The starting design was a 72-residue minibinder set against a peptidase S26 domain-containing protein from Alphaproteobacteria. All structures and binding outcomes described here were computed, not measured.

Target sequence: MNRTSRAPADAAHARGGRRGPARTALAAGVASGLLGATMAVPFAPLLVWNASDSAPVGLYAVAPGMAVHRGDYAIAWLPERFRRLAARRRYLPFEVPLVKKVAAEKGARVCASGNRITVKGSPVALRRGRDLRGRLLPRWKGCLVLARGEVFLLSRNPRSFDSRYFGPVAGKRVVGRAWPLWTR

Starting binder: MEEEKLYVMIKLLNGKLDVVVHGDGDSSAARKFRKLEKKLKRKKKRNGSISSAEILAEAMEVVEEIAEEEEQ

A model of the two together, with the target as the first chain:
Amino acid sequence: MNRTSRAPADAAHARGGRRGPARTALAAGVASGLLGATMAVPFAPLLVWNASDSAPVGLYAVAPGMAVHRGDYAIAWLPERFRRLAARRRYLPFEVPLVKKVAAEKGARVCASGNRITVKGSPVALRRGRDLRGRLLPRWKGCLVLARGEVFLLSRNPRSFDSRYFGPVAGKRVVGRAWPLWTR
Amino acid sequence: MEEEKLYVMIKLLNGKLDVVVHGDGDSSAARKFRKLEKKLKRKKKRNGSISSAEILAEAMEVVEEIAEEEEQ
Repeated sequence: MNRTSRAPADAAHARGGRRGPARTALAAGVASGLLGATMAVPFAPLLVWNASDSAPVGLYAVAPGMAVHRGDYAIAWLPERFRRLAARRRYLPFEVPLVKKVAAEKGARVCASGNRITVKGSPVALRRGRDLRGRLLPRWKGCLVLARGEVFLLSRNPRSFDSRYFGPVAGKRVVGRAWPLWTR
Repeated sequence: MEEEKLYVMIKLLNGKLDVVVHGDGDSSAARKFRKLEKKLKRKKKRNGSISSAEILAEAMEVVEEIAEEEEQ
């Protein structure tokens, strides 16, 4: 809640007929800034609607090529074999990238032992052996230290198909940093 | 692992508009994004191009409609 906005912050109702010029202007401003950046590097505005429980449901803007850090939302493609697996099992369509928070970045030690996942020695997640349909989930074990550009993607949702099952994601698969434009 | 959830991706690269609307059957949100897809494609075809600002403005209008319906 932003107390510098209109006094009734919980009054998201009733004004549905007004498509706020400020929200449109803000969105246009963000788009203009992203377009300006294309003068130096090829750049493509990208919008993603995420309905999964692993991130707030809503619309996200993506800045392709922008570095991501722990705590940011990232847009990334699954590693190829896991992308195919996720599509076959209907976890995520083949043509849609993953939206997840970055739980760890370069230099962090991530470990998987049994069902426990740790980042820098602290437990952060549990993984399951099987999905809701009883099918075996991928497993990795041991410890890895993330290289430059690599990210470890985790959500709080224990059913999330993320790095607890497929390990770190290479930097080349990271599309960019994402921000919510509107979420439920 | 989530199945049949609504996913949308809207990408403009080198003047090429790519829109994916996947899942969520006949929900109100899915219908609005499919309508948005058609609208964006018509605008691009009619005008020969479409800007990122136009795409964002249209997408935010859809989001506002979704928000209004969910308030009710």

The binder's first strand lay alongside a target strand, with backbone hydrogen bonds from binder V8 and I10 to target W49 and L47. Binder L6, V8, F33 and I66 gathered around target W49, while binder Y7 rested against target S52, L92, P93 and V96. The second helix covered target L59, L181 and W182, and salt bridges joined binder E4 to target R90 and binder E70 to target R184.

The first design combined Y7M in the first strand with A67E in the second helix, and predicted affinity decreased. The slimmer methionine reached target N50 and V96 but gave up the ring's contacts with S52, L92 and P93. Although the glutamate paired with target R23 and hydrogen-bonded to W182, the binder shifted and lost packing against target L47 and L181. The start remained the running best.

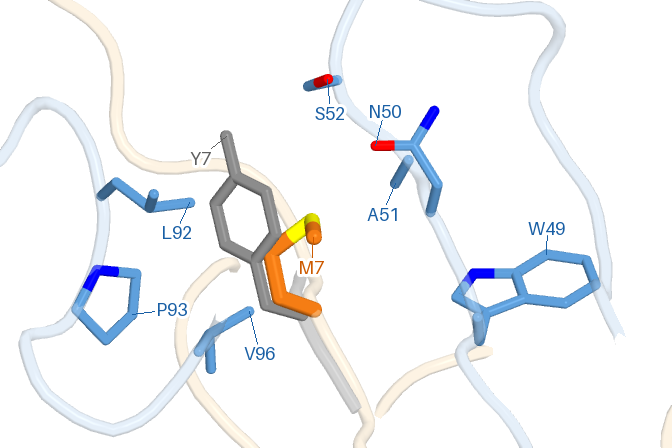
Y7M is shown near target N50, S52, L92, P93 and V96, with the old side chain gray, the new one orange and target residues blue. Dashes in these pictures mark polar contacts in a single prediction; the text counts only contacts that most of the models share.

With E2K in the N-terminal loop and L13F in the first strand, the modelled interaction got stronger. The glutamate had only grazed target R90 and the lysine found no lasting partner, while leucine and phenylalanine alike just brushed target A44. These contacts did not explain the gain. Both edits were carried forward.

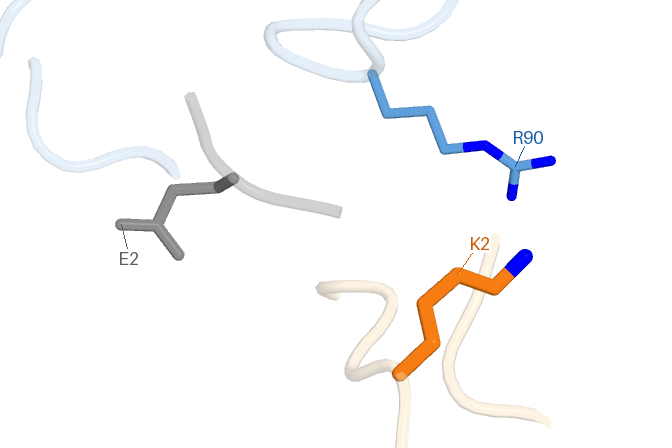
E2K is shown near target R90, with the old binder laid onto the new pose.

Next came L12V in the first strand with A67G and E68I in the second helix, and the predicted effect was negative. Valine still met target A44, and binder position 68 stayed off the interface. Glycine surrendered most of alanine's contact with target W182 and may also have loosened the helix. The salt bridge from binder E4 to target R90 disappeared too.

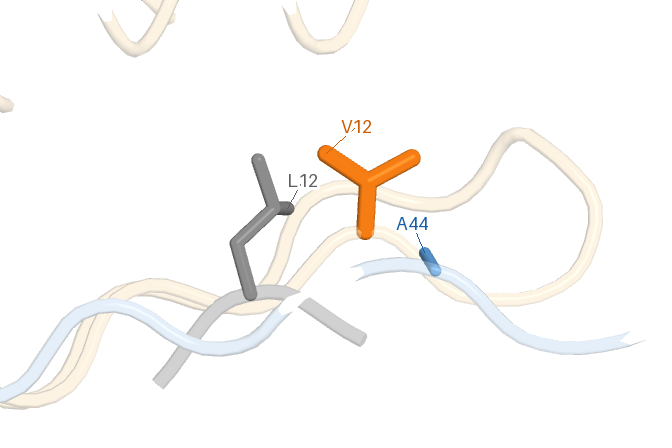
L12V is shown beside target A44.

Pairing the loop edit E4N with Y7M was predicted to be damaging. Neutral asparagine could not keep the salt bridge to target R90, and methionine again covered less of the target than tyrosine had. Binder M1 settled against target Y91, L137 and F161, apparently without making up for these and other losses.

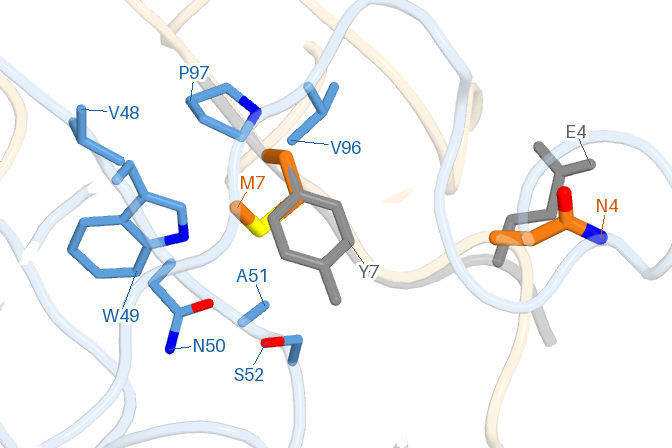
Y7M and E4N are shown with target N50, S52 and V96, the old binder overlaid on the new pose.

A30Y in the first helix, together with A67E, decreased predicted affinity sharply. Neither residue at binder position 30 engaged the target steadily, and the glutamate kept contact with target W182 while adding a salt bridge to R23. The contacts left this drop unexplained, a reminder that an extra salt bridge need not improve a design.

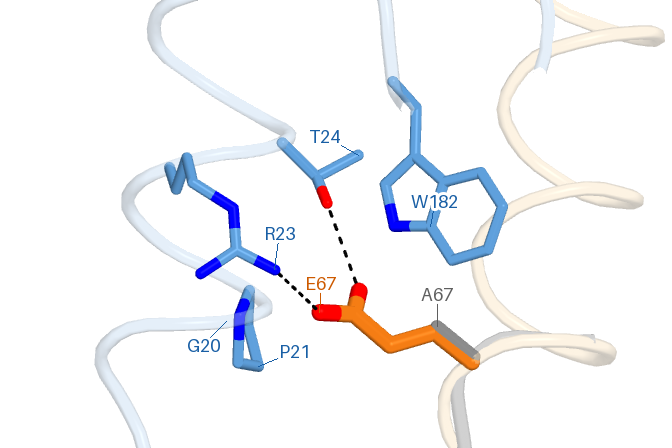
A67E is shown with target R23 and W182, the old binder overlaid on the new pose.

The loop edit K5P and the second-strand edit H22A had a strongly negative predicted effect. In the running best, the lysine had touched target A51 and paired with D53, and the histidine had leaned on target P93. The new design could not be placed reliably, so neither its contacts nor each edit's share of the loss could be read.

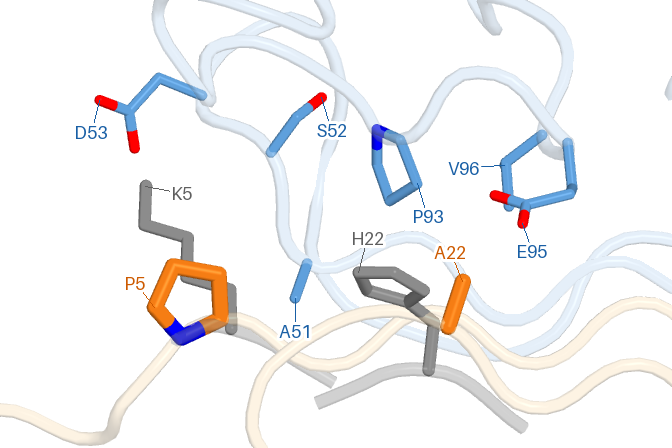
K5P and H22A are shown near target A51, D53 and P93, with the variant laid onto the earlier pose.

E4Q in the loop and E71T in the second helix were predicted to be tolerated, with about no change. Glutamine reduced the salt bridge with target R90 to a glancing contact, while threonine reached target G17 from a previously unengaged position. The loss and gain may have offset each other. Neither edit was kept.

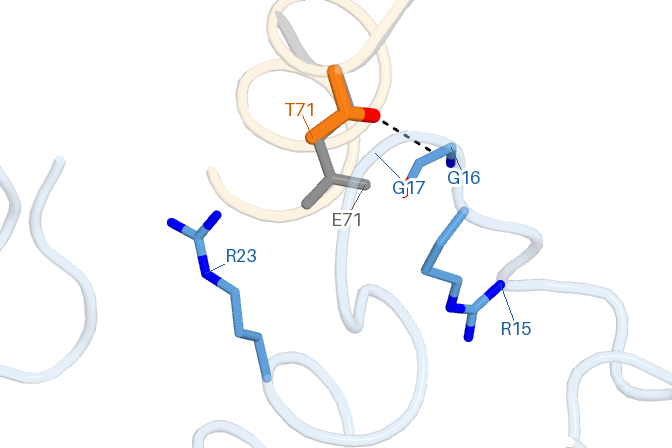
E71T is shown near target G17 and R23, with the old binder laid onto the new pose.

When K2Q in the loop accompanied I66V in the second helix, the modelled interaction got far weaker. No dependable binding arrangement emerged. The lysine had lacked a steady partner, whereas the isoleucine had helped enclose target W49. Trimming that hydrophobic contact was a plausible cause, though the edits were not tested apart.

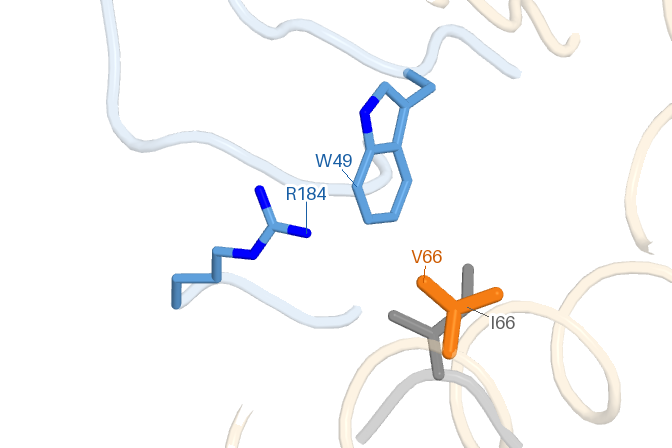
I66V is shown near target W49 and R184, with the variant laid onto the earlier pose.

Predicted affinity fell steeply with K5S in the loop and L12I in the first strand. Isoleucine preserved the contact with target A44, but the short, neutral serine lost the salt bridge to target D53 and scarcely reached A51. The binder moved, separating its E4 from target R90 and its M9 from target L46.

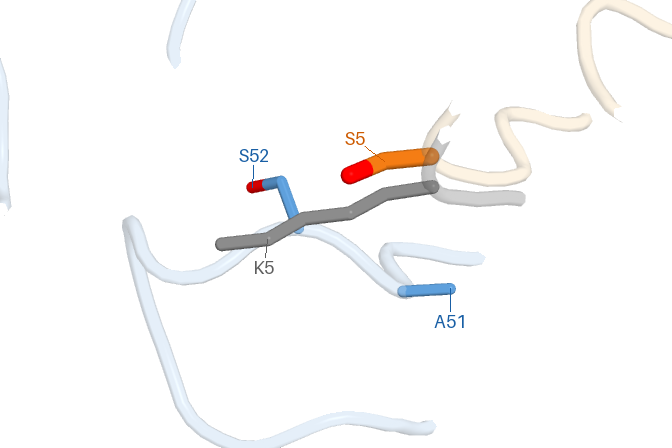
K5S is shown beside target A51 and S52, the old binder overlaid on the new pose.

Another design brought together K5P, Y7M and the first-helix edit R46E, and predicted affinity increased. Proline gave up the salt bridge to target D53 but nestled against A51, S52 and Y91. This time methionine retained target S52, L92, P93 and V96, exchanging A51 for N50. Binder M1 also met target Y91, L137 and F161, while binder position 46 had no steady contact before or after. Proline's rigid ring may have shaped the loop to suit methionine, though no edit could be credited alone. Two edits from unsuccessful designs had thus fared differently in new company, and all three entered the running best.

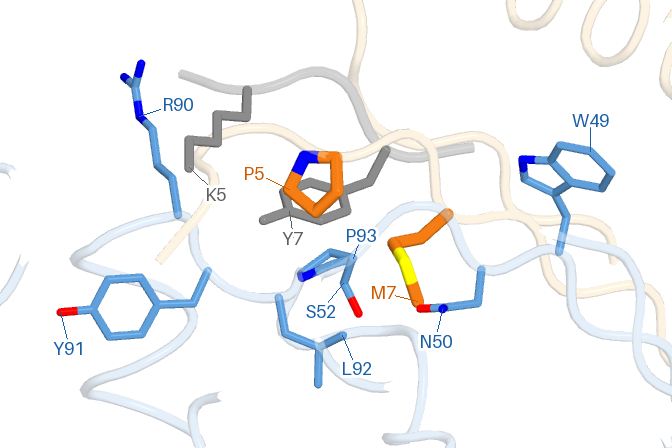
Y7M and K5P are shown among target N50, S52, Y91, L92 and P93.

L6G in the loop with F33V in the first helix was predicted to be severely damaging. Both original side chains had pressed against target W49, and the leucine's backbone had hydrogen-bonded to target A51. The design had no reliable placement, plausibly because shrinking both residues removed much of the tryptophan's hydrophobic cover.

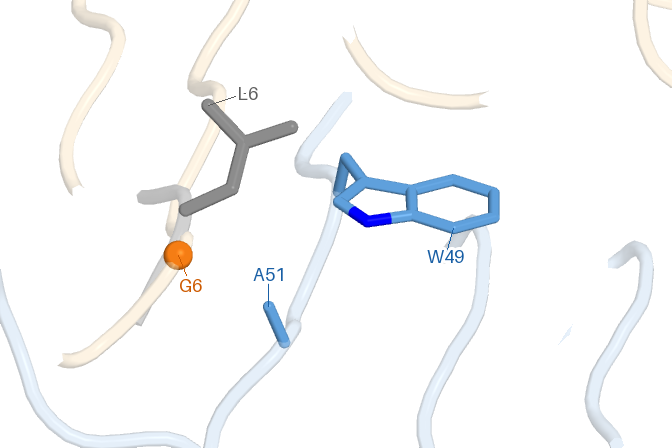
L6G is shown with target W49 and A51.

The loop edits E3W and L6F made the modelled interaction much weaker, and the binder's position was again uncertain. Tryptophan removed the charge that had paired with target R133 and R135, while phenylalanine put a larger, stiffer group where leucine had fitted against target W49. Either could have contributed.

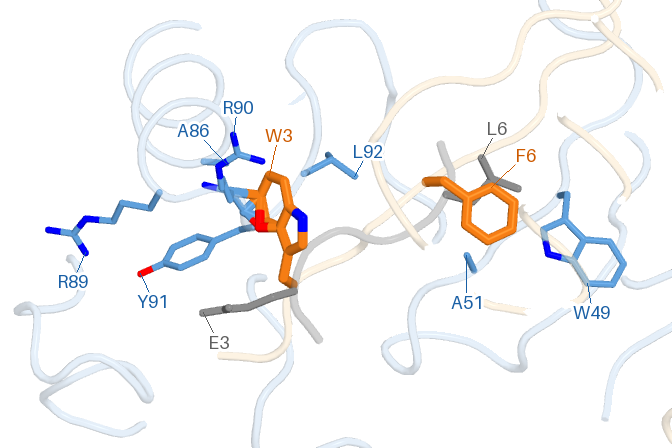
E3W and L6F are shown with target W49, A51, R89 and R90.

For M1W and K2H, at the tip of the same loop, the predicted effect was strongly negative. Tryptophan kept methionine's partners, added target D131 and S160, and hydrogen-bonded to the backbone of R159. However, histidine lost the hydrogen bonds that binder K2 by then made to target A51 and D53, and binder E3 parted from target R133 and R135. Broader contact at one position seemed a poor trade for these neighboring polar links.

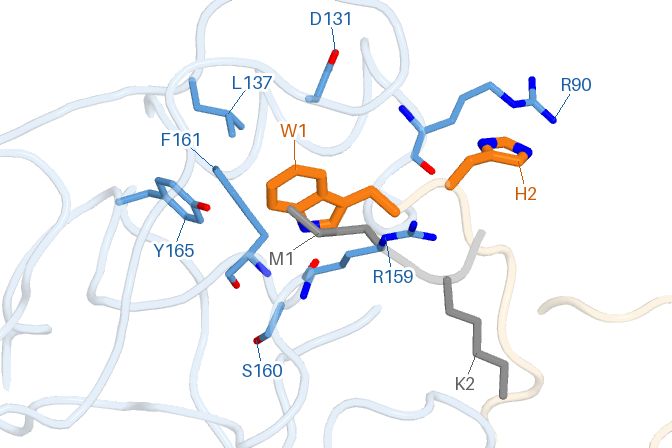
M1W and K2H are shown with target R90, D131, L137, R159, F161 and Y165.

Combining L6A in the loop with I10F in the first strand greatly decreased predicted affinity. Both positions kept their backbone hydrogen bonds, and phenylalanine added packing against target L47, but alanine no longer reached target W49. The binder shifted, and its K2 lost hold of target A51 and D53. Backbone pairing alone appeared insufficient to preserve the fit.

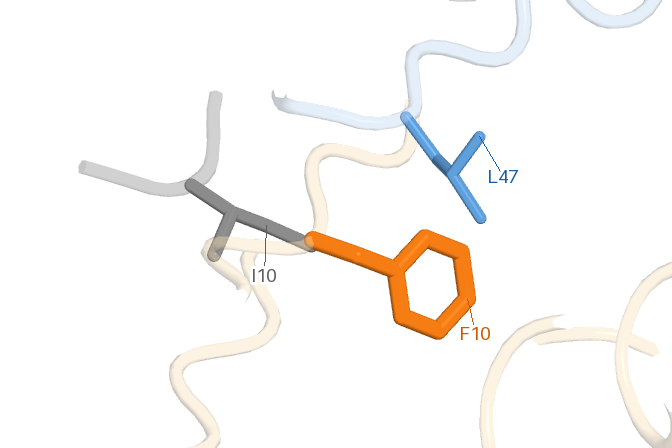
I10F is shown beside target L47.

K11S in the first strand and A29D in the first helix were predicted to be advantageous. The lysine had lain against target L46, whereas serine only skimmed target A44, P45 and L46. Aspartate formed a salt bridge with target R184 where alanine had made no steady contact. Binder M9 moved from target L46 to F43 and P45, and binder I10 gained a backbone hydrogen bond to target L46. The new charge pair, the extended strand pairing or both may have helped, and both edits were kept.

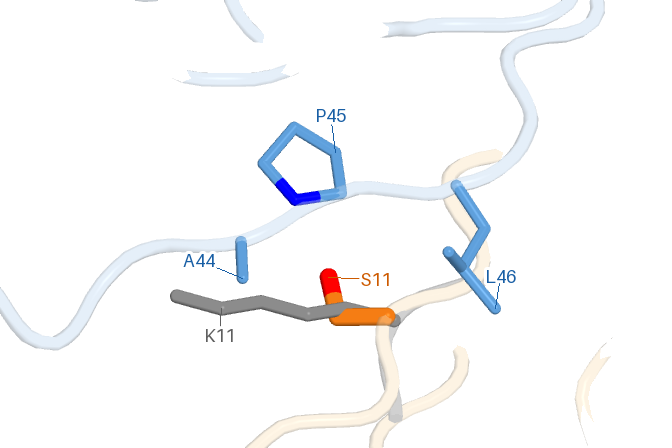
K11S is shown with target A44, P45 and L46.

That design was the best overall, carrying E2K, K5P, Y7M, K11S, L13F, A29D and R46E. Its interface was modelled with confidence, and its predicted binding was far better than that of the start.

Final binder: MKEEPLMVMISLFNGKLDVVVHGDGDSSDARKFRKLEKKLKRKKKENGSISSAEILAEAMEVVEEIAEEEEQ

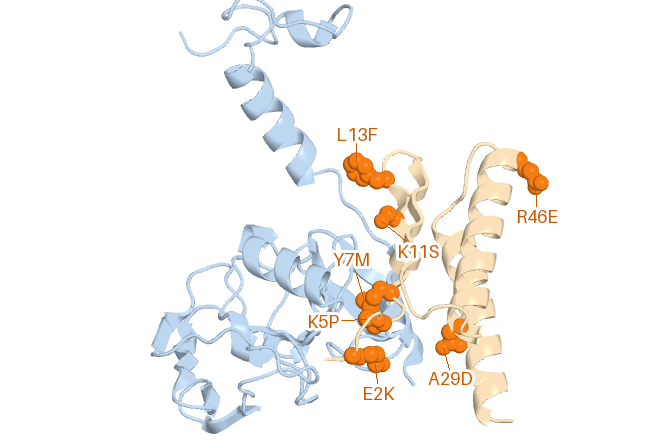
The final complex is shown with the target pale blue, the binder pale orange and side chains that differ from the start as orange spheres.

Against this target, the predictions favored a binder whose backbone paired with target L46, L47, W49 and A51 through binder positions 10, 8 and 6. Hydrophobic side chains surrounded that pairing: binder L6, V8, F33 and I66 around target W49, binder M9 and F13 along target V41 to P45, and binder V63 and A67 against target W182. In the loop, the favored arrangement set binder M1 against target Y91, L137 and F161, with binder K2 hydrogen-bonding to target A51 and D53. Methionine at binder position 7 was favored only alongside P5 and E46. Acidic residues at binder positions 3, 4, 29 and 70 complemented target R133, R135, R90 and R184.

The predictions disfavored designs that shrank the side chains around target W49, replaced binder L6 or A67, or put tryptophan at binder position 1 or 3. Because edits always came in groups, these preferences applied most safely to the combinations tried.